A histidine, carried on a loop among arginines and acidic residues, marked the site studied here. The target was an L,D-transpeptidase catalytic domain-containing protein from Pseudomonadota, and its partner was a 63-residue minibinder.

Target: MTLPERVQRSAAEMFDRRPDAQALVVDVRSQRLYLFEDGDFVGEYPVSTAEKGTGNREGSLQTPLGLHRVDEKIGADAPMGMIFRGRRPTGERAEILTGPDERAARDDVTTRILWLAGLEPGVNQGGDVDSKRRYIYIHGTPEEGRIGRPASHGCVRMTNADVIALFDRVEVGALVDIIE

Starting binder: MIDKEFGERDYNTLERYAKYIEKGEKLDEETIKTLKAVIEKAEKQGMDEELQKYYEIIKKYLQ

Predicted structure:
Amino acid sequence: MTLPERVQRSAAEMFDRRPDAQALVVDVRSQRLYLFEDGDFVGEYPVSTAEKGTGNREGSLQTPLGLHRVDEKIGADAPMGMIFRGRRPTGERAEILTGPDERAARDDVTTRILWLAGLEPGVNQGGDVDSKRRYIYIHGTPEEGRIGRPASHGCVRMTNADVIALFDRVEVGALVDIIE
Amino acid sequence: MIDKEFGERDYNTLERYAKYIEKGEKLDEETIKTLKAVIEKAEKQGMDEELQKYYEIIKKYLQ
Repeated sequence: MTLPERVQRSAAEMFDRRPDAQALVVDVRSQRLYLFEDGDFVGEYPVSTAEKGTGNREGSLQTPLGLHRVDEKIGADAPMGMIFRGRRPTGERAEILTGPDERAARDDVTTRILWLAGLEPGVNQGGDVDSKRRYIYIHGTPEEGRIGRPASHGCVRMTNADVIALFDRVEVGALVDIIE
Repeated sequence: MIDKEFGERDYNTLERYAKYIEKGEKLDEETIKTLKAVIEKAEKQGMDEELQKYYEIIKKYLQ
């Protein structure tokens, strides 16, 4: 096991809470998402979290810390690259940008959406710190060349192939801890 | 910022604050400034039925 101790501790705490749950650890420091099932590590994916770092306040453009759940899954049958707006497919597919410095003209969400809800009142749930009302997702991006470094405006971005793989495996109710 | 055109964040901003307005919330000056900018971006492109609804709620509030 070569996982950071902080990741293992996060997963252990989630399994203490729900012993048979799926658990996701989003580690801002490493820019990776780690998947655990039944207490066992099963996979990892590079991600991009917010360019402005971590923070829970509405309007901060920062990735919120703490315990969340996957509250809704959207896009199950969408083709890779499908652009979503308002959690609905647009019918348009994104051009994938592979260069590390390339930026899309639009703030597009592609392919799949895992919509997170905070589970910590006053930290990421309620008031002006509510991750669900901030529309914090794990989602695909046309900016694949930027995956592995902070580049979002709060959400957790994945490559389009990786978000499909994660989506197909993860159920509504899966726990998600965002740590640094 | 990389947001030259109306995107998902802009959509979600209009949706969030349209719902706050319908619940009777008073929006602060920074939020109003943001909404004015997002409304201008929305006016430069087509709107589906739901987005048009949010747009009209916010536009009325800003009058």

All structures and binding effects described here were predicted by computation, and none was measured. Each trial altered the template, meaning the best design so far. Replaced residues always belong to the binder, and the partners they contact to the target.

## Trial 1: positions 4 and 12

With Lys4→Tyr/Asn12→Tyr, predicted binding went down. Tyr4, in the opening loop, gained packing against the target's His153 and a hydrogen bond to Glu143. In the first helix, however, Tyr12 lost the asparagine's hydrogen bonds to Arg87 and Tyr137, and the binder's Glu8 lost its links to the same pair. These polar losses may have outweighed the new packing.

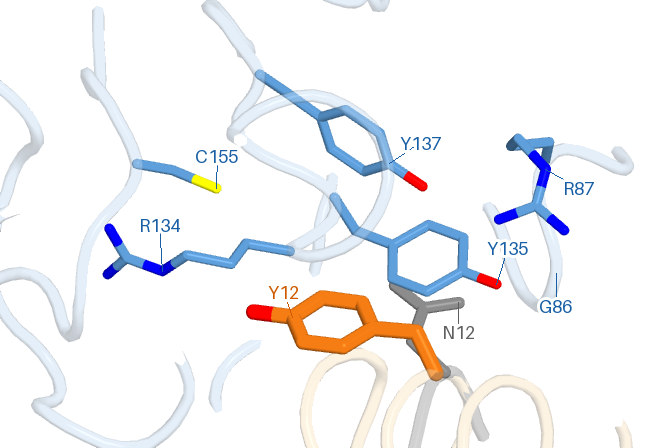
Asn12→Tyr near the target's Arg87, Tyr135 and Tyr137, with the old side chain gray, the new one orange and target residues blue. The close-ups each come from a single predicted structure, whose polar contacts are dashed; a bond that most other predictions lack is treated as absent in the text.

## Trial 2: positions 6 and 12

By the model's reckoning, Phe6→His/Asn12→Glu bound far more weakly than the template. Phe6 had lain against the target's Arg85, while Asn12 had bonded to Arg87 and Tyr137. The variant could not be placed reliably, so its contacts offered no explanation.

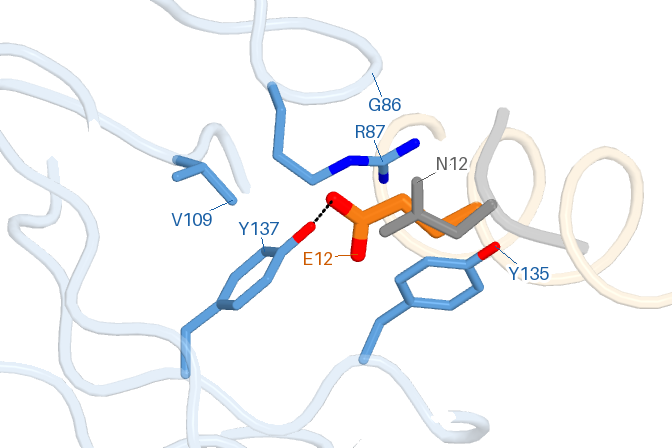
Asn12→Glu with the target's Arg87, Tyr135 and Tyr137.

## Trial 3: positions 2, 5 and 45

Ile2→Lys/Glu5→Asp/Gln45→Ile seemed to hurt predicted binding. Lys2 gave up the isoleucine's packing on the target's Arg103 and His153, the shorter Asp5 hardly reached Arg106, and Ile45 could not repeat the glutamine's hydrogen bond to Arg85. Any of these losses could have contributed.

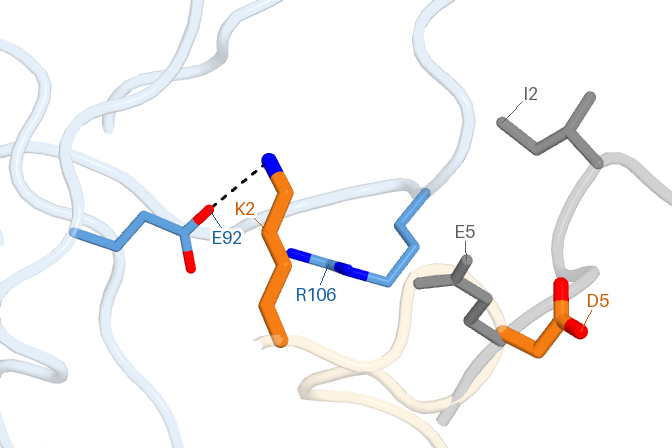
Ile2→Lys/Glu5→Asp near the target's Glu92 and Arg106, with the old binder superimposed on the new pose.

## Trial 4: positions 8, 11 and 16

On making Glu8→Gln/Tyr11→Trp/Arg16→Ile, computed binding fell sharply. In the template's first helix, Glu8 had paired with the target's Arg87, Tyr11 had covered Arg85 and Gly86, and Arg16 had bonded to the backbone of Arg133. No dependable pose emerged, and the cause remained unresolved.

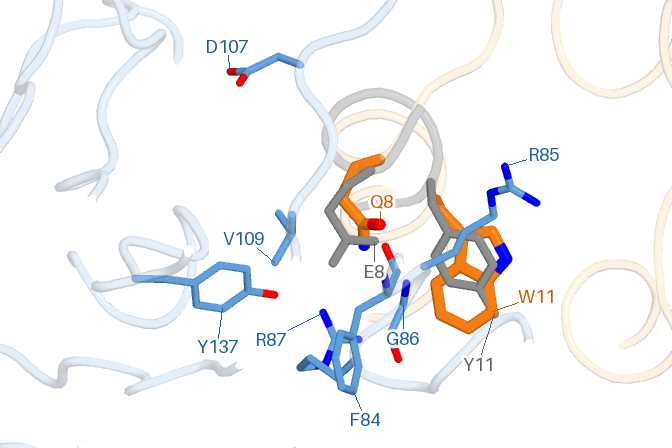
Glu8→Gln/Tyr11→Trp with the target's Arg85, Gly86 and Arg87.

## Trial 5: positions 16 and 20

The model rated Arg16→Leu/Tyr20→Lys a stronger binder than the template. Leu16 only grazed the surface that the arginine had occupied. Lys20 exchanged the tyrosine's hydrogen bonds to the target's Glu58 and Arg133 for a salt bridge with Glu58. That charge pairing plausibly helped, as might removing a positive charge beside Arg133. Both replacements were carried forward.

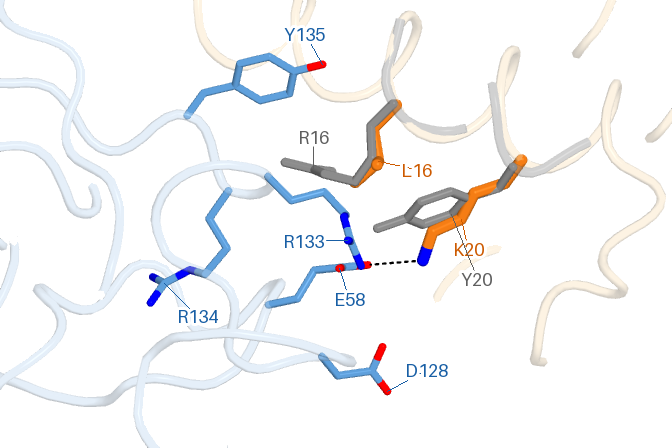
Arg16→Leu/Tyr20→Lys near the target's Glu58, Arg133 and Tyr135.

## Trial 6: positions 6 and 7

Phe6→Leu/Gly7→Gln appeared to hurt badly in the prediction. Leu6 lost the ring's light contact with the target's Arg85. Gln7 gained packing on Arg106 and a bond to the backbone of Asp107, but the binder's Glu8 lost its own backbone bond there. Removing a flexible glycine may have strained the approach to the helix, although the contacts hardly explained so large a drop.

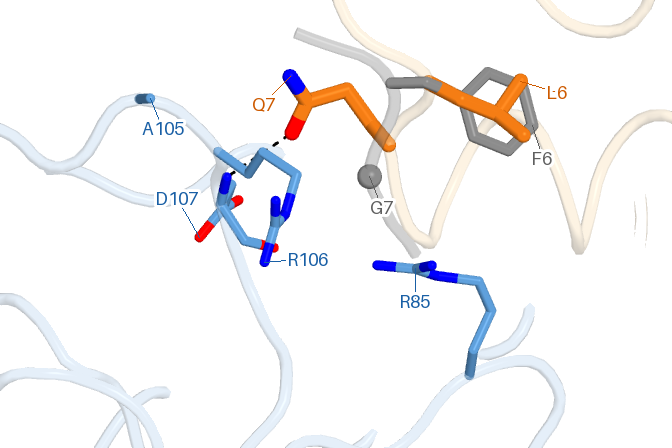
Phe6→Leu/Gly7→Gln beside the target's Arg85, Arg106 and Asp107.

## Trial 7: position 3

With Asp3→Tyr alone, predicted binding went up. The aspartate had held no lasting contact. The tyrosine packed against the target's Ala104–Asp107 loop and His153, and hydrogen-bonded to Glu143 and Arg157. A broad ring tipped with a hydroxyl apparently suited this recess and its charged partners. Tyr3 joined the template.

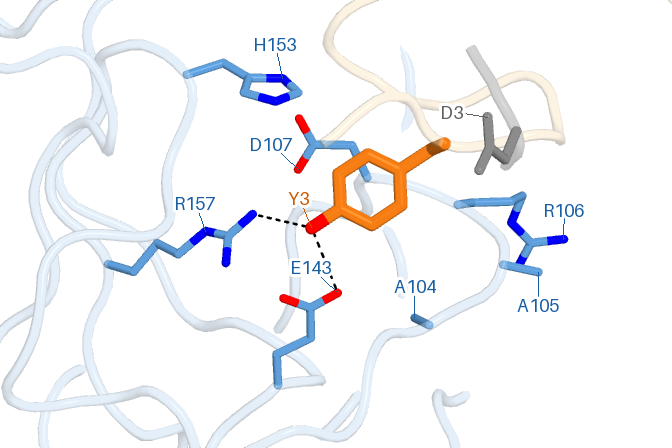
Asp3→Tyr among the target's Asp107, Glu143, His153 and Arg157, with the old binder superimposed on the new pose.

## Trial 8: position 50

In the model, Glu50→Val bound about as well as the template. Both side chains, on the third helix, merely brushed the target's Arg88, suggesting that this peripheral charge contributed little. Glu50 stayed.

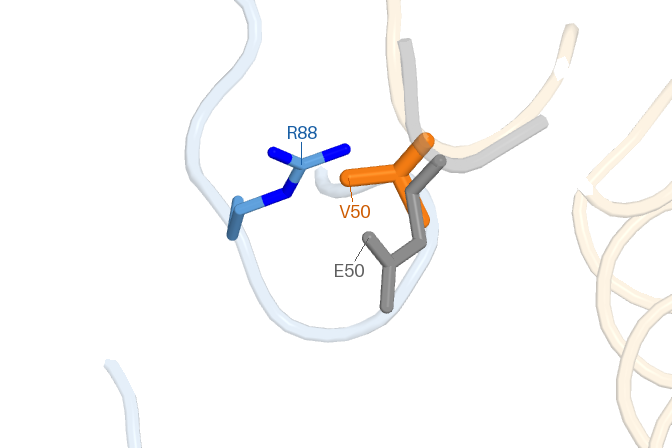
Glu50→Val beside the target's Arg88.

## Trial 9: positions 9, 23 and 46

Arg9→His/Lys23→Glu/Gly46→Glu seemed to help predicted binding. His9 packed on the target's Leu61 and His153 as the arginine had, and Glu46 made only a glancing new contact with Arg85. The clearest difference lay at position 23, where a like-charge encounter with Arg133 became a salt bridge. This was a likely contributor, though it was not tested alone. All three replacements were kept.

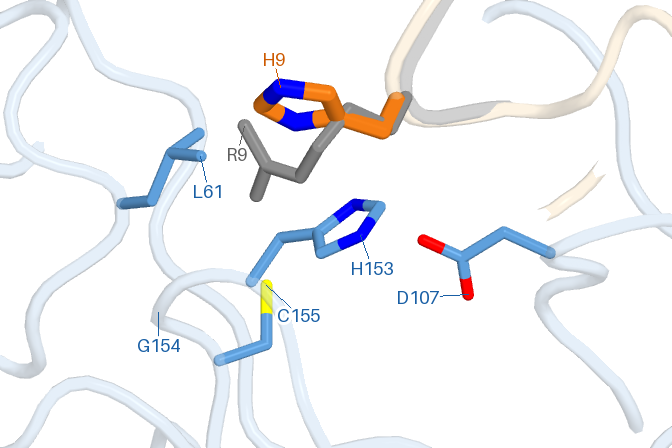
Arg9→His near the target's Leu61, Asp107 and His153.

## Trial 10: positions 11 and 52

After Tyr11→His/Gln52→Arg, computed binding stayed about level. His11 preserved the packing on the target's Arg85 and Gly86 but dropped the hydrogen bond to Arg88, which now paired with the binder's Glu50. Neither residue at position 52 engaged the target. A smaller ring seemed sufficient at position 11, and the template stood.

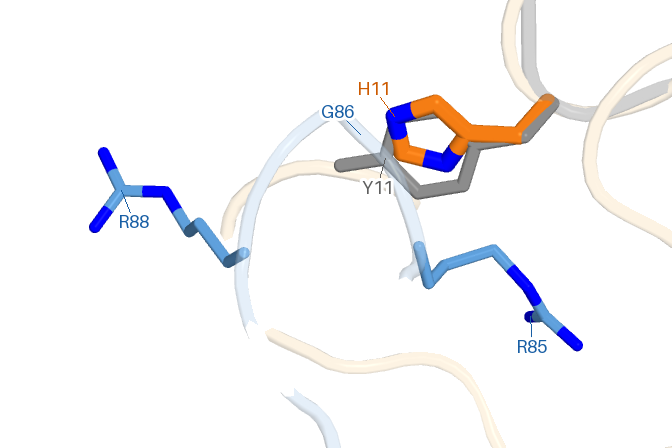
Tyr11→His with the target's Arg85, Gly86 and Arg88.

## Trial 11: positions 11 and 16

The model judged Tyr11→Gly/Leu16→Tyr a much weaker binder than the template. Tyr16 added packing on the target's Arg133, but Gly11 left Arg85 and Gly86 uncovered. The binder's Phe6, Glu8 and Asn12 also lost contacts. Removing the ring probably loosened this whole patch, particularly as glycine tends to destabilize a helix.

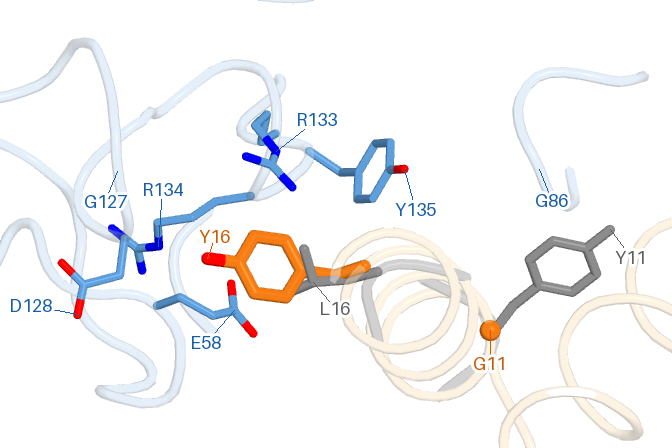
Tyr11→Gly/Leu16→Tyr near the target's Glu58, Gly86 and Arg133.

## Trial 12: positions 3, 16 and 23

Tyr3→Gly/Leu16→Arg/Glu23→Lys appeared to weaken modelled binding. Gly3 vacated the recess by the target's Glu143 and His153, and Lys23 gave up the salt bridge with Arg133. Arg16 formed a new one with Glu58, apparently too little to compensate.

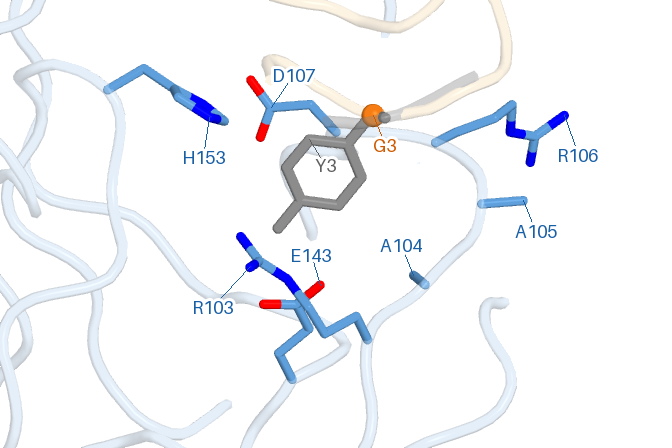
Tyr3→Gly by the target's Ala105, Glu143 and His153.

## Trial 13: positions 1 and 2

With Met1→Gln/Ile2→Glu, predicted binding hardly moved. Gln1 lost the methionine's packing on the target's Glu51, while Glu2, like the isoleucine, only skimmed Arg103. The tip of the chain seemed to matter little in this template, which was retained.

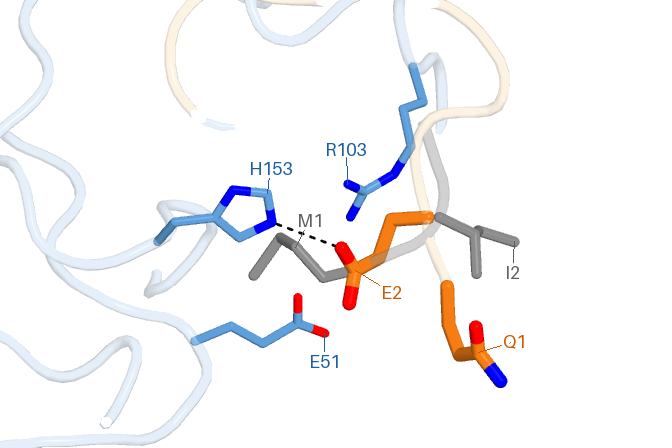
Met1→Gln/Ile2→Glu near the target's Glu51, Arg103 and His153, with the old binder superimposed on the new pose.

## Trial 14: positions 8 and 25

By the model's estimate, Glu8→Ser/Glu25→His bound more strongly than the template. Ser8 surrendered the glutamate's salt bridge with the target's Arg87 but hydrogen-bonded to Asp108 and to the backbones of Phe84 and Val109. The binder's His9 also gained a backbone bond to Asp107. Position 25 went from a faint touch on Arg133 to none. The small serine probably let the start of the helix settle closer, and both replacements entered the template.

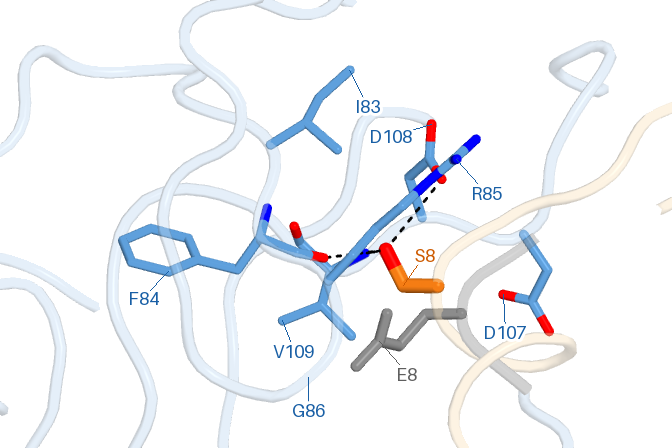
Glu8→Ser among the target's Phe84, Asp107, Asp108 and Val109.

## Trial 15: positions 1, 8 and 20

Met1→Gln/Ser8→Glu/Lys20→Tyr seemed to hurt computed binding. Glu8 recovered its salt bridge with the target's Arg87, but the serine's network and the backbone bond from the binder's His9 disappeared. Tyr20 packed on Glu58 and Arg133 without the lysine's charge pairing, and Gln1 scarcely touched His153. The result fitted the earlier readings of positions 8 and 20 without separating them.

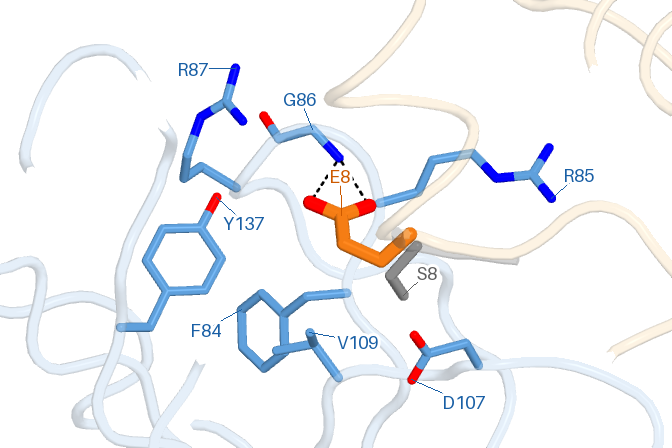
Ser8→Glu with the target's Arg85, Gly86, Arg87 and Val109.

## Trial 16: positions 6 and 17

With Phe6→Ala/Tyr17→Leu, predicted binding dropped steeply. Ala6 lost both the packing and the backbone bond to the target's Arg85, and the binder's Gln45 also let go of that arginine. Leu17 lost only slight contacts with Glu58 and Gly59. Disruption around Arg85 was the likelier cause, so the template remained unchanged.

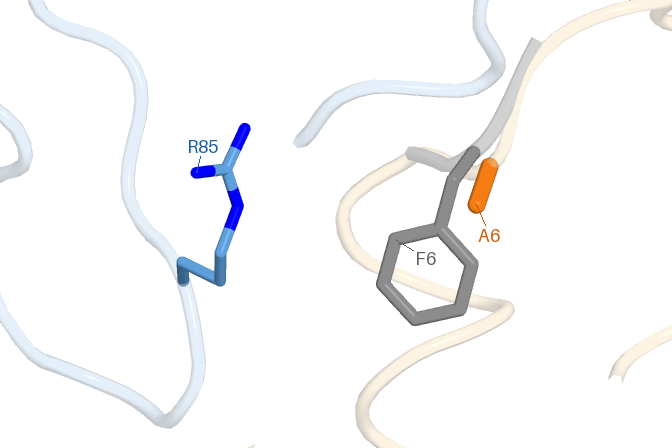
Phe6→Ala beside the target's Arg85.

## The resulting design

The best design came from trial 14 and carried Asp3→Tyr/Glu8→Ser/Arg9→His/Arg16→Leu/Tyr20→Lys/Lys23→Glu/Glu25→His/Gly46→Glu. It was predicted to bind far better than the starting binder, with a confidently modelled interface.

Final binder: MIYKEFGSHDYNTLELYAKKIEEGHKLDEETIKTLKAVIEKAEKQEMDEELQKYYEIIKKYLQ

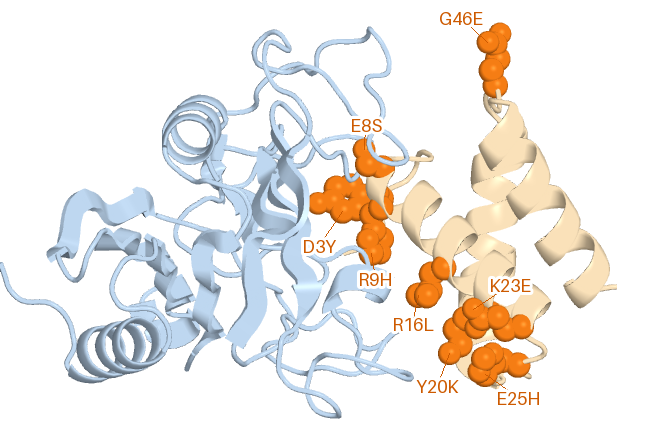
The final complex, with the target pale blue, the binder pale orange and side chains that differ from the start as orange spheres.

The predictions favored an interface carried by the binder's opening loop and first helix. Tyrosine at position 3, reaching the target's Glu143, His153 and Arg157, was the only gain shown in isolation. Combined replacements pointed to phenylalanine at 6 against the target's Arg85, a small hydroxyl side chain at 8 beside Asp108, a tyrosine or histidine ring at 11 over Gly86, and asparagine at 12 bonding to Arg87 and Tyr137. Farther along the helix, they favored complementary charges, with lysine at 20 facing the target's Glu58 and glutamate at 23 facing Arg133.

Binder positions 1, 2, 50 and 52 appeared tolerant in the later templates. The predictions argued against glycine at 3 or 11, a positive charge at 23, and replacing Phe6 or Asn12, although each of these was tried only alongside other replacements.